# Mutating a minibinder against toxin RelG

The target is the bacterial toxin RelG.

Target sequence: MSCYSVEIASEAAKKIKKFDRETQHLIFSYINRNLRNCPDPRASGKALTGPLRGLWRYRIGDYRLLAEIRDGEMLIIAVDVGHRSQVYSRRK

Starting minibinder: SAAAELLRLVRNLGDDAFVEALTNYSAENPPDFEERTPEAIEAYRLARDRLRRIRRRERTPNRVIDAQIRFFERQIAQ

Co-folded model of the target and the binder:
Amino acid sequence: MSCYSVEIASEAAKKIKKFDRETQHLIFSYINRNLRNCPDPRASGKALTGPLRGLWRYRIGDYRLLAEIRDGEMLIIAVDVGHRSQVYSRRK
Amino acid sequence: SAAAELLRLVRNLGDDAFVEALTNYSAENPPDFEERTPEAIEAYRLARDRLRRIRRRERTPNRVIDAQIRFFERQIAQ
């Protein structure tokens, strides 16, 4: 059975540490339930386009996790975590 | 247009806000950065240059910023 492992990139780790503990628990619980040891890391994610092409996005409540998937290493690298409601500007 | 919105982001936001806005823009509203007008290419250059400056100031790797830089480099080169 092939399974993916997960690493947290240092920049993502820094952002996670700034969230309150309930949010950190939510993020790590998602990772452990859905990504760690998963056979298909793409099943629950969305492939990004444009400037983030090559990265994948996962929704975790009101947050999003961005990841790089390295199939050759069976590895998912969490590269960013942020609150998904940051798109405020409408066209004026 | 996507190029006009990119110019607004580059010109009006500080470094952290710019990277965050670009990331959210790409993650929630897939961009249409395929235009090849002189104005669009200039927007891509300004964004790339801004991201390169931000990247140089950071002491640790930042894979999101690296992905953003690579993308605009490709759009300029085409």

All structures and binding changes described here are computational predictions, not experimental observations.

## 1. S26P+Q68S

The binder mutant S26P+Q68S is computed to be unfavorable against the starting design, our initial baseline. Binder S26 rests against target L52, and binder Q68 against P51 and L52. Proline loses that contact, the shorter serine only grazes the loop, and the pose shifts. Loosening this hydrophobic patch probably outweighs a new backbone hydrogen bond from binder P30 to target T49.

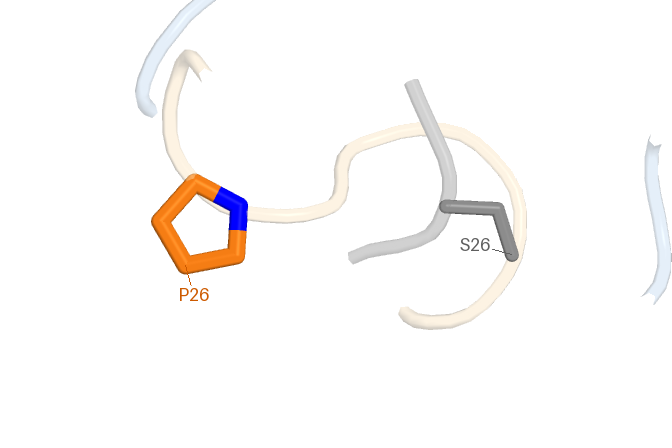
S26P, with the old binder overlaid on the new pose (old side chain gray, new orange; target residues are blue in close-ups, though none is near enough here). Throughout, dashed lines are the polar contacts of just the one model drawn; the discussion ignores those that don't recur across predictions.

## 2. N62E+A67V

N62E+A67V is predicted to be neutral, so the baseline stays. In a shifted pose, the valine on binder helix 4 reaches target L52 and L55, where alanine hardly met the surface. The new loop glutamate lies against target E11, and pairing two acids may cancel the hydrophobic gain.

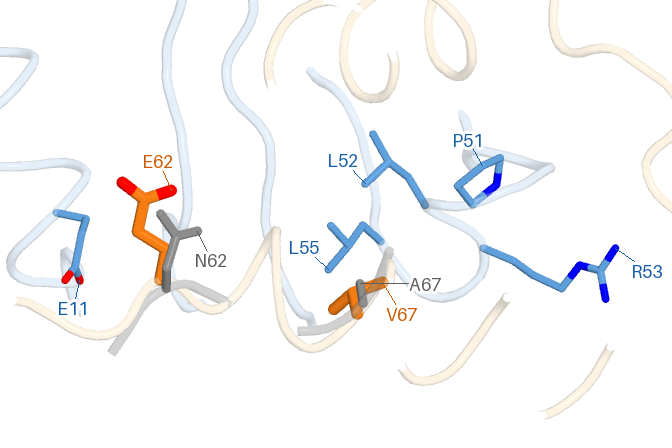
A67V and N62E with target E11, P51, L52, R53 and L55.

## 3. L22A+A67E

With L22A+A67E, the modelled interaction gets much weaker, and no reliable pose emerges. In the baseline, both binder residues skim target P51, and A67 also lies near L55. A carboxylate is plausibly costly in such nonpolar surroundings, while trimming L22 could undermine the binder's own packing.

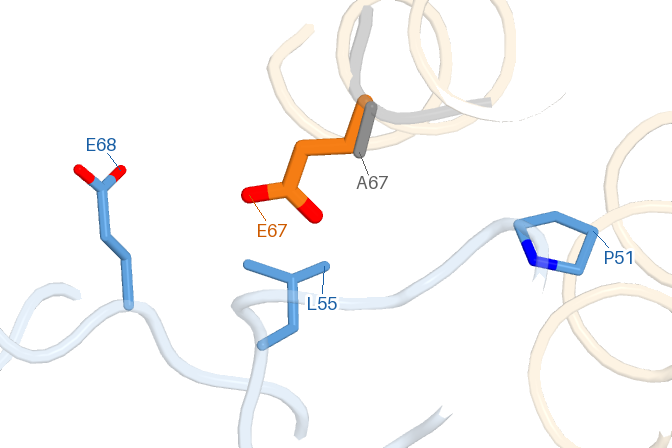
A67E overlaid on the baseline pose, with target P51, L55 and E68.

## 4. E28D+F71M

E28D+F71M is predicted to diminish binding. The aspartate gains a salt bridge to target R57 and a backbone hydrogen bond to K46. But methionine covers only P51 of the target's G50–P51 pair, and binder Q68 and F72 lose P51 as the pose moves. The polar gains apparently do not repay the lost packing.

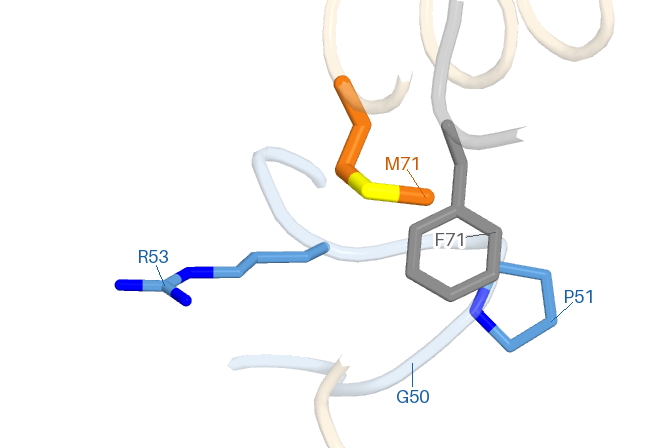
F71M with target G50, P51 and R53.

## 5. A27S+P61F

A27S+P61F is predicted to be deleterious. Binder position 27 keeps its backbone hydrogen bond to target R57, and the loop phenylalanine only brushes target E11, much as proline did. The shifted pose even adds contacts, including binder Y25 with target L66 and D80, so the interface does not explain the loss.

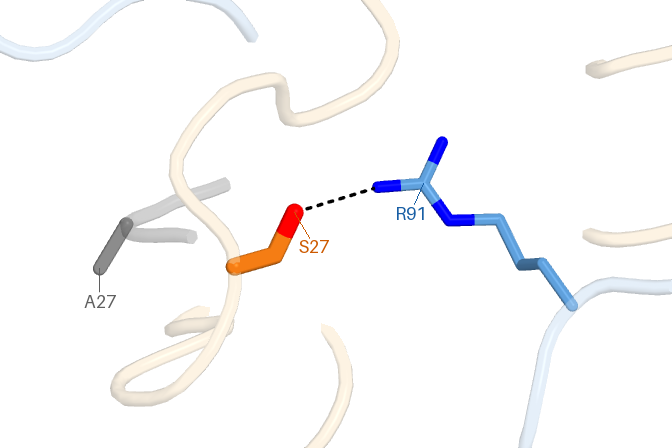
A27S with target R91, the old binder overlaid on the new pose.

## 6. R63I+F71L

R63I+F71L is computed to be strongly unfavorable, leaving the binder without a trustworthy placement. Binder R63 lies along target V79, albeit near the like-charged R70, and binder F71 covers G50 and P51. The mutant gives up both a long side chain and a flat ring, and either loss could matter.

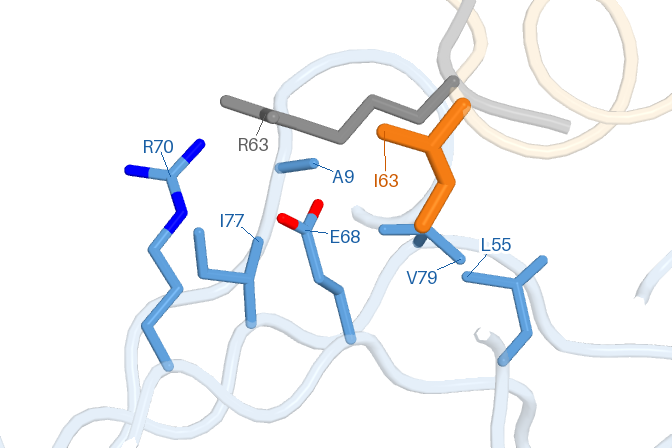
R63I overlaid on the baseline pose, with target residues including E68, R70 and V79.

## 7. E28M+V64I

The modelled interaction weakens with E28M+V64I. Isoleucine adds target L52 and V79 to the valine's contact with D80, but the pose shifts, perhaps to make room. Methionine finds no lasting partner and removes a binder acid from the edge of target R57 and R59, which may be the greater cost.

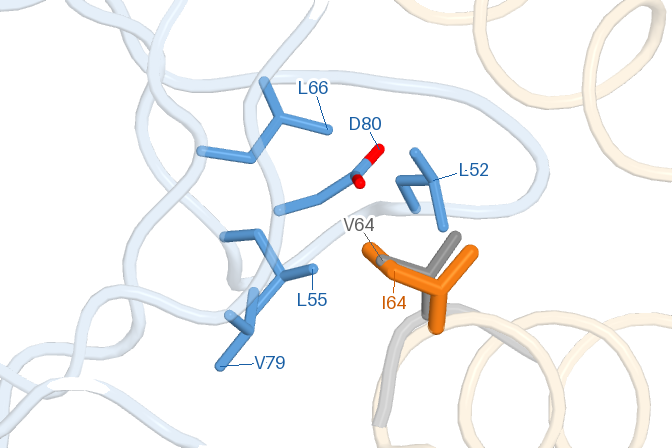
V64I with target L52, L55, L66, V79 and D80.

## 8. N24H+F71W

N24H+F71W leaves predicted binding about unchanged and is not kept. Histidine trades the hydrogen bond to target R64 for contact with Q86, while binder E28 picks up R64 in the shifted pose. Tryptophan still covers target G50 and P51 and extends to R53, suggesting that another aromatic ring can serve here.

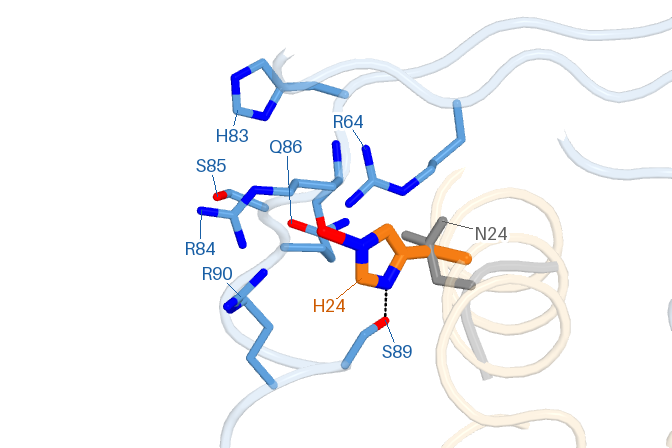
N24H with target residues including R64, H83 and Q86.

## 9. R63K+F71M

R63K+F71M is predicted to diminish binding sharply, and its docking is uncertain. Lysine preserves the charge beside target V79 but lacks the guanidinium group, and methionine again removes the ring from target G50 and P51. Keeping charge and hydrophobicity seems insufficient, though the two effects cannot be separated.

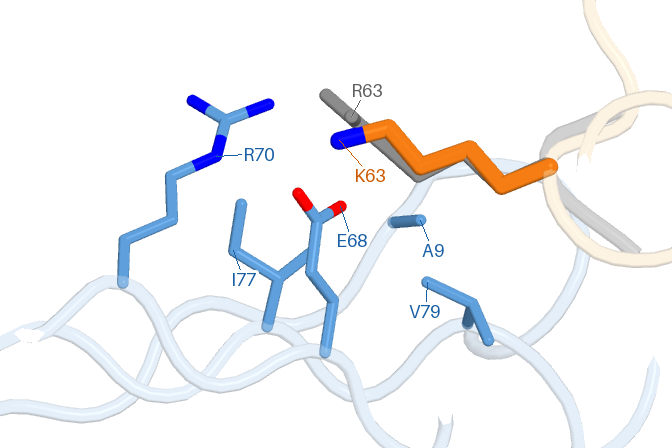
R63K with target A9, E68, R70, I77 and V79.

## 10. E20D+L22Y

E20D+L22Y is predicted to be highly deleterious, with no dependable bound structure. Binder E20 forms a salt bridge with target R64, which aspartate may be too short to reach. Binder L22 hardly meets target P51, so its appearance in two heavy losses might reflect a role in holding helix 2 in place.

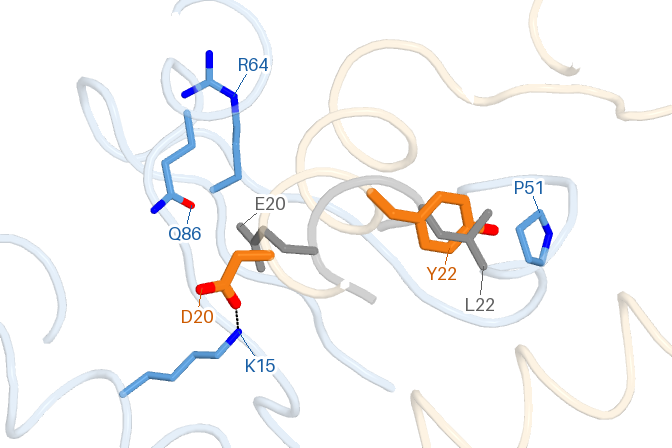
E20D and L22Y with target K15, P51, R64 and Q86.

## 11. P30G+R74E

P30G+R74E is predicted to be beneficial and becomes the baseline. Binder R74 sat close to target R53, and glutamate turns that repulsion into a salt bridge. Glycine makes no stable contact, but nearby binder N29 and D32 gain hydrogen bonds to target K46 and T49. Binder F71 also reaches R53, while Q68 loses P51. The charge reversal is the simplest explanation, although backbone freedom from glycine may contribute.

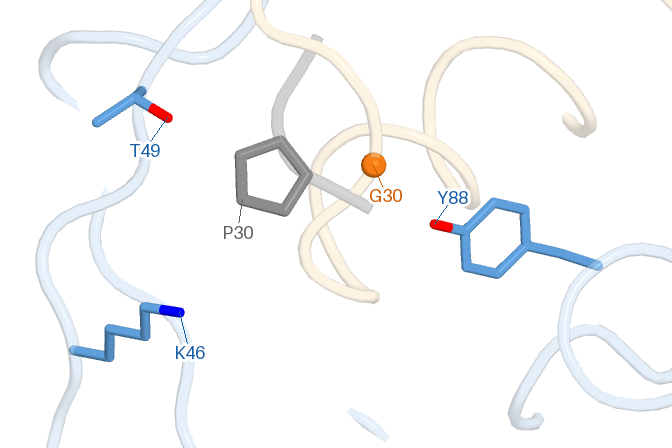
P30G with target K46, T49 and Y88.

## 12. N29Y+F71L

Against the new baseline, N29Y+F71L is computed to be very unfavorable, and the pose cannot be resolved. Tyrosine replaces the asparagine that hydrogen-bonds to target K46, and leucine replaces the ring spanning target G50, P51 and R53. F71L has now accompanied large losses with different partners, which casts suspicion on it.

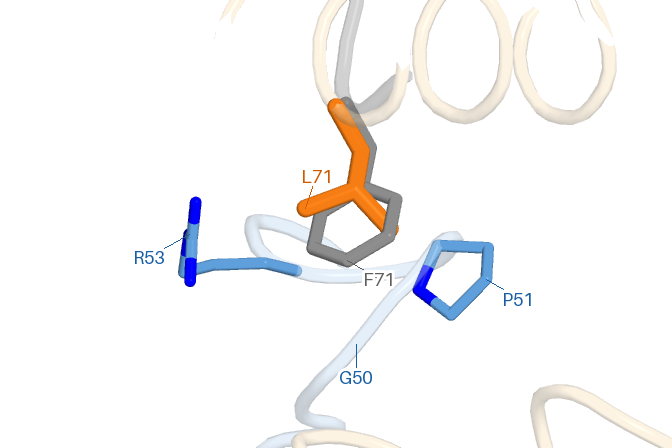
F71L overlaid on the baseline pose, with target G50, P51 and R53.

## 13. S26L+E28F

The modelled interaction is far weaker for S26L+E28F. Leucine adds target P51 to the serine's contact with L52. Phenylalanine lies among target R57, R64 and R84, but forfeits the salt bridge that binder E28 makes to R59 in this baseline. Binder N29 also loses target K46, and binder R63 loses E11. Added bulk seems a poor exchange for these polar links.

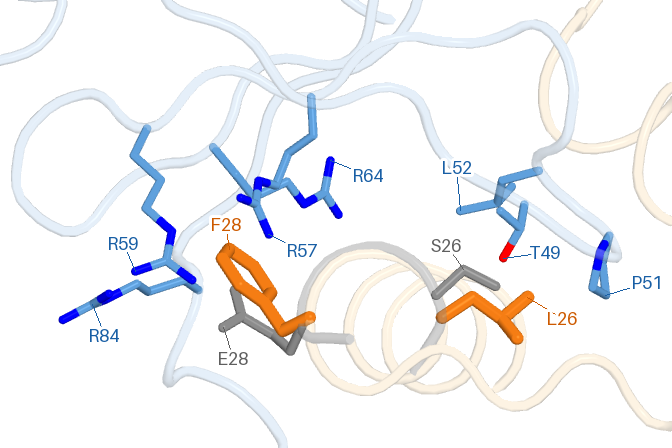
E28F and S26L with target residues including P51, L52, R57 and R59.

## 14. I41L+A67L

I41L+A67L is predicted to boost binding, and both mutations are carried forward. Leucine at binder position 67 reaches across to target L55, a hydrophobic contact that alanine lacked. Position 41, on helix 3, stays off the interface, so any effect there is presumably indirect. Target E11 also changes partners, leaving binder R63 for T60 and N62, with binder E58 now close by.

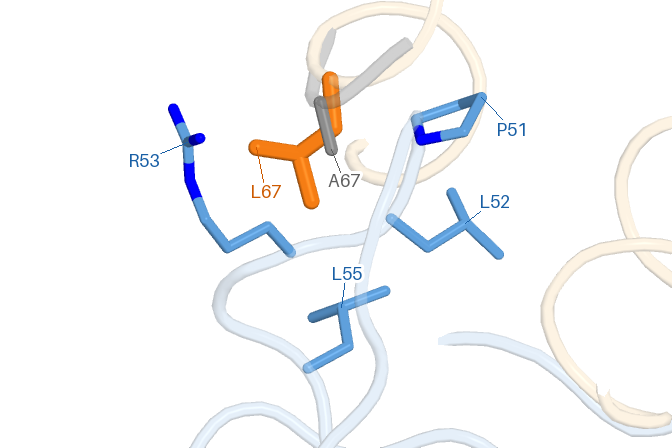
A67L with target P51, L52, R53 and L55.

## 15. Q68E+F71E

Q68E+F71E is predicted to be severely deleterious, yielding no credible pose. Binder Q68 lies against target L52, and binder F71 against G50 and P51. Acids at these positions would have to shed water against a surface offering little compensation, a likely penalty even with target R53 nearby.

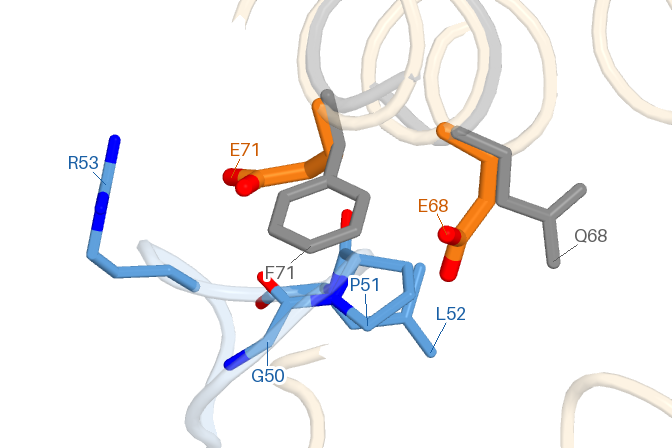
F71E and Q68E overlaid on the baseline pose, with target G50, P51, L52 and R53.

## 16. A2L+Y25L

A2L+Y25L is computed to be favorable and takes over as the baseline. Neither original residue holds a persistent target contact, whereas both leucines nestle against target Y88. Binder L2 adds a backbone hydrogen bond to it, and binder E5 joins in. Binder S26 and Q68 also meet target P51, though D32 loses T49. Enclosing the tyrosine ring from helices 1 and 2 probably drives the gain.

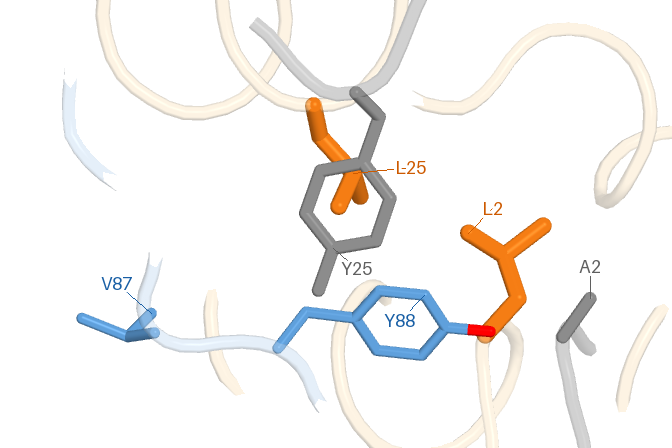
Y25L and A2L with target V87 and Y88.

## 17. N29T+V64K

N29T+V64K makes the modelled interaction much weaker. Binder N29 now rests on target Y88, and threonine abandons it, as do binder E5 and L25 when the pose shifts. Lysine keeps the contact with target L52 and forms a salt bridge with D80, but approaches the positive K15. Dismantling the Y88 cluster likely costs more than the bridge returns.

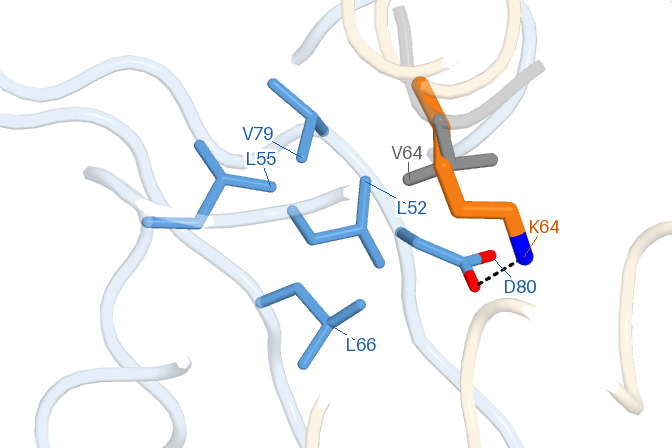
V64K with target L52, L55, L66, V79 and D80.

## 18. P31N+F33W

P31N+F33W is predicted to be neutral, and the baseline stands. Tryptophan extends the binder's coverage from target P51 to G50, while asparagine loses the proline's glancing contact with T49. Binder N29 gains target A47 and L48, and binder E5 pairs with R91. These contacts do not explain the lack of improvement.

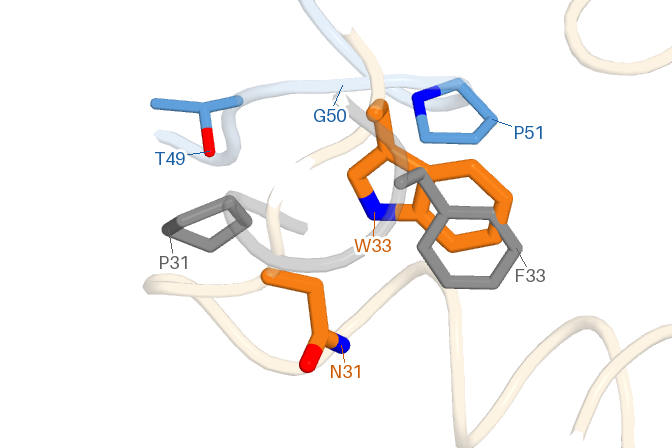
F33W and P31N with target T49, G50 and P51.

## What RelG wants from a binder

The best design is mutant 16, which carries A2L+Y25L+P30G+I41L+A67L+R74E. It is predicted to bind far better than the start, with a confidently modelled interface.

Final minibinder: SLAAELLRLVRNLGDDAFVEALTNLSAENGPDFEERTPEALEAYRLARDRLRRIRRRERTPNRVIDLQIRFFEEQIAQ

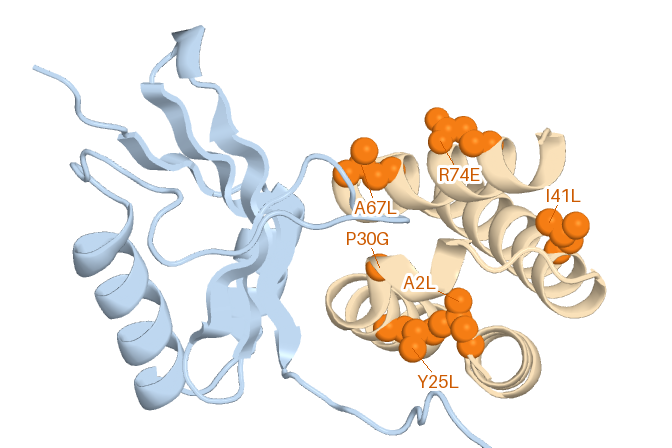
The final complex, with the target pale blue, the binder pale orange and side chains that differ from the start as orange spheres.

Because mutations came in pairs, single-position preferences remain inferences. The predictions favor close, largely nonpolar coverage of the target's G50–L55 loop. On the binder, that means aromatic rings at 33 and 71, leucine at 67, a compact valine at 64, a small serine at 26 and an uncharged glutamine at 68. They also favor surrounding target Y88 with binder L2 and L25, supported by E5 and N29.

Around these patches, the models prefer complementary charges. Binder E20 pairs with target K15 and R64, E28 with R57 and R59, and E74 with R53, while binder R63 pairs with target E68 and lies along V79. Binder N24 and the backbone of A27 add hydrogen bonds to target R64 and R57, respectively.

The predictions argue against acids at binder positions 67, 68 and 71, a nonaromatic residue at 71, a hydrophobic one at 28, and replacing L22 or R63. Extra contacts that come with a shifted pose bring no predicted gain in any of these mutants.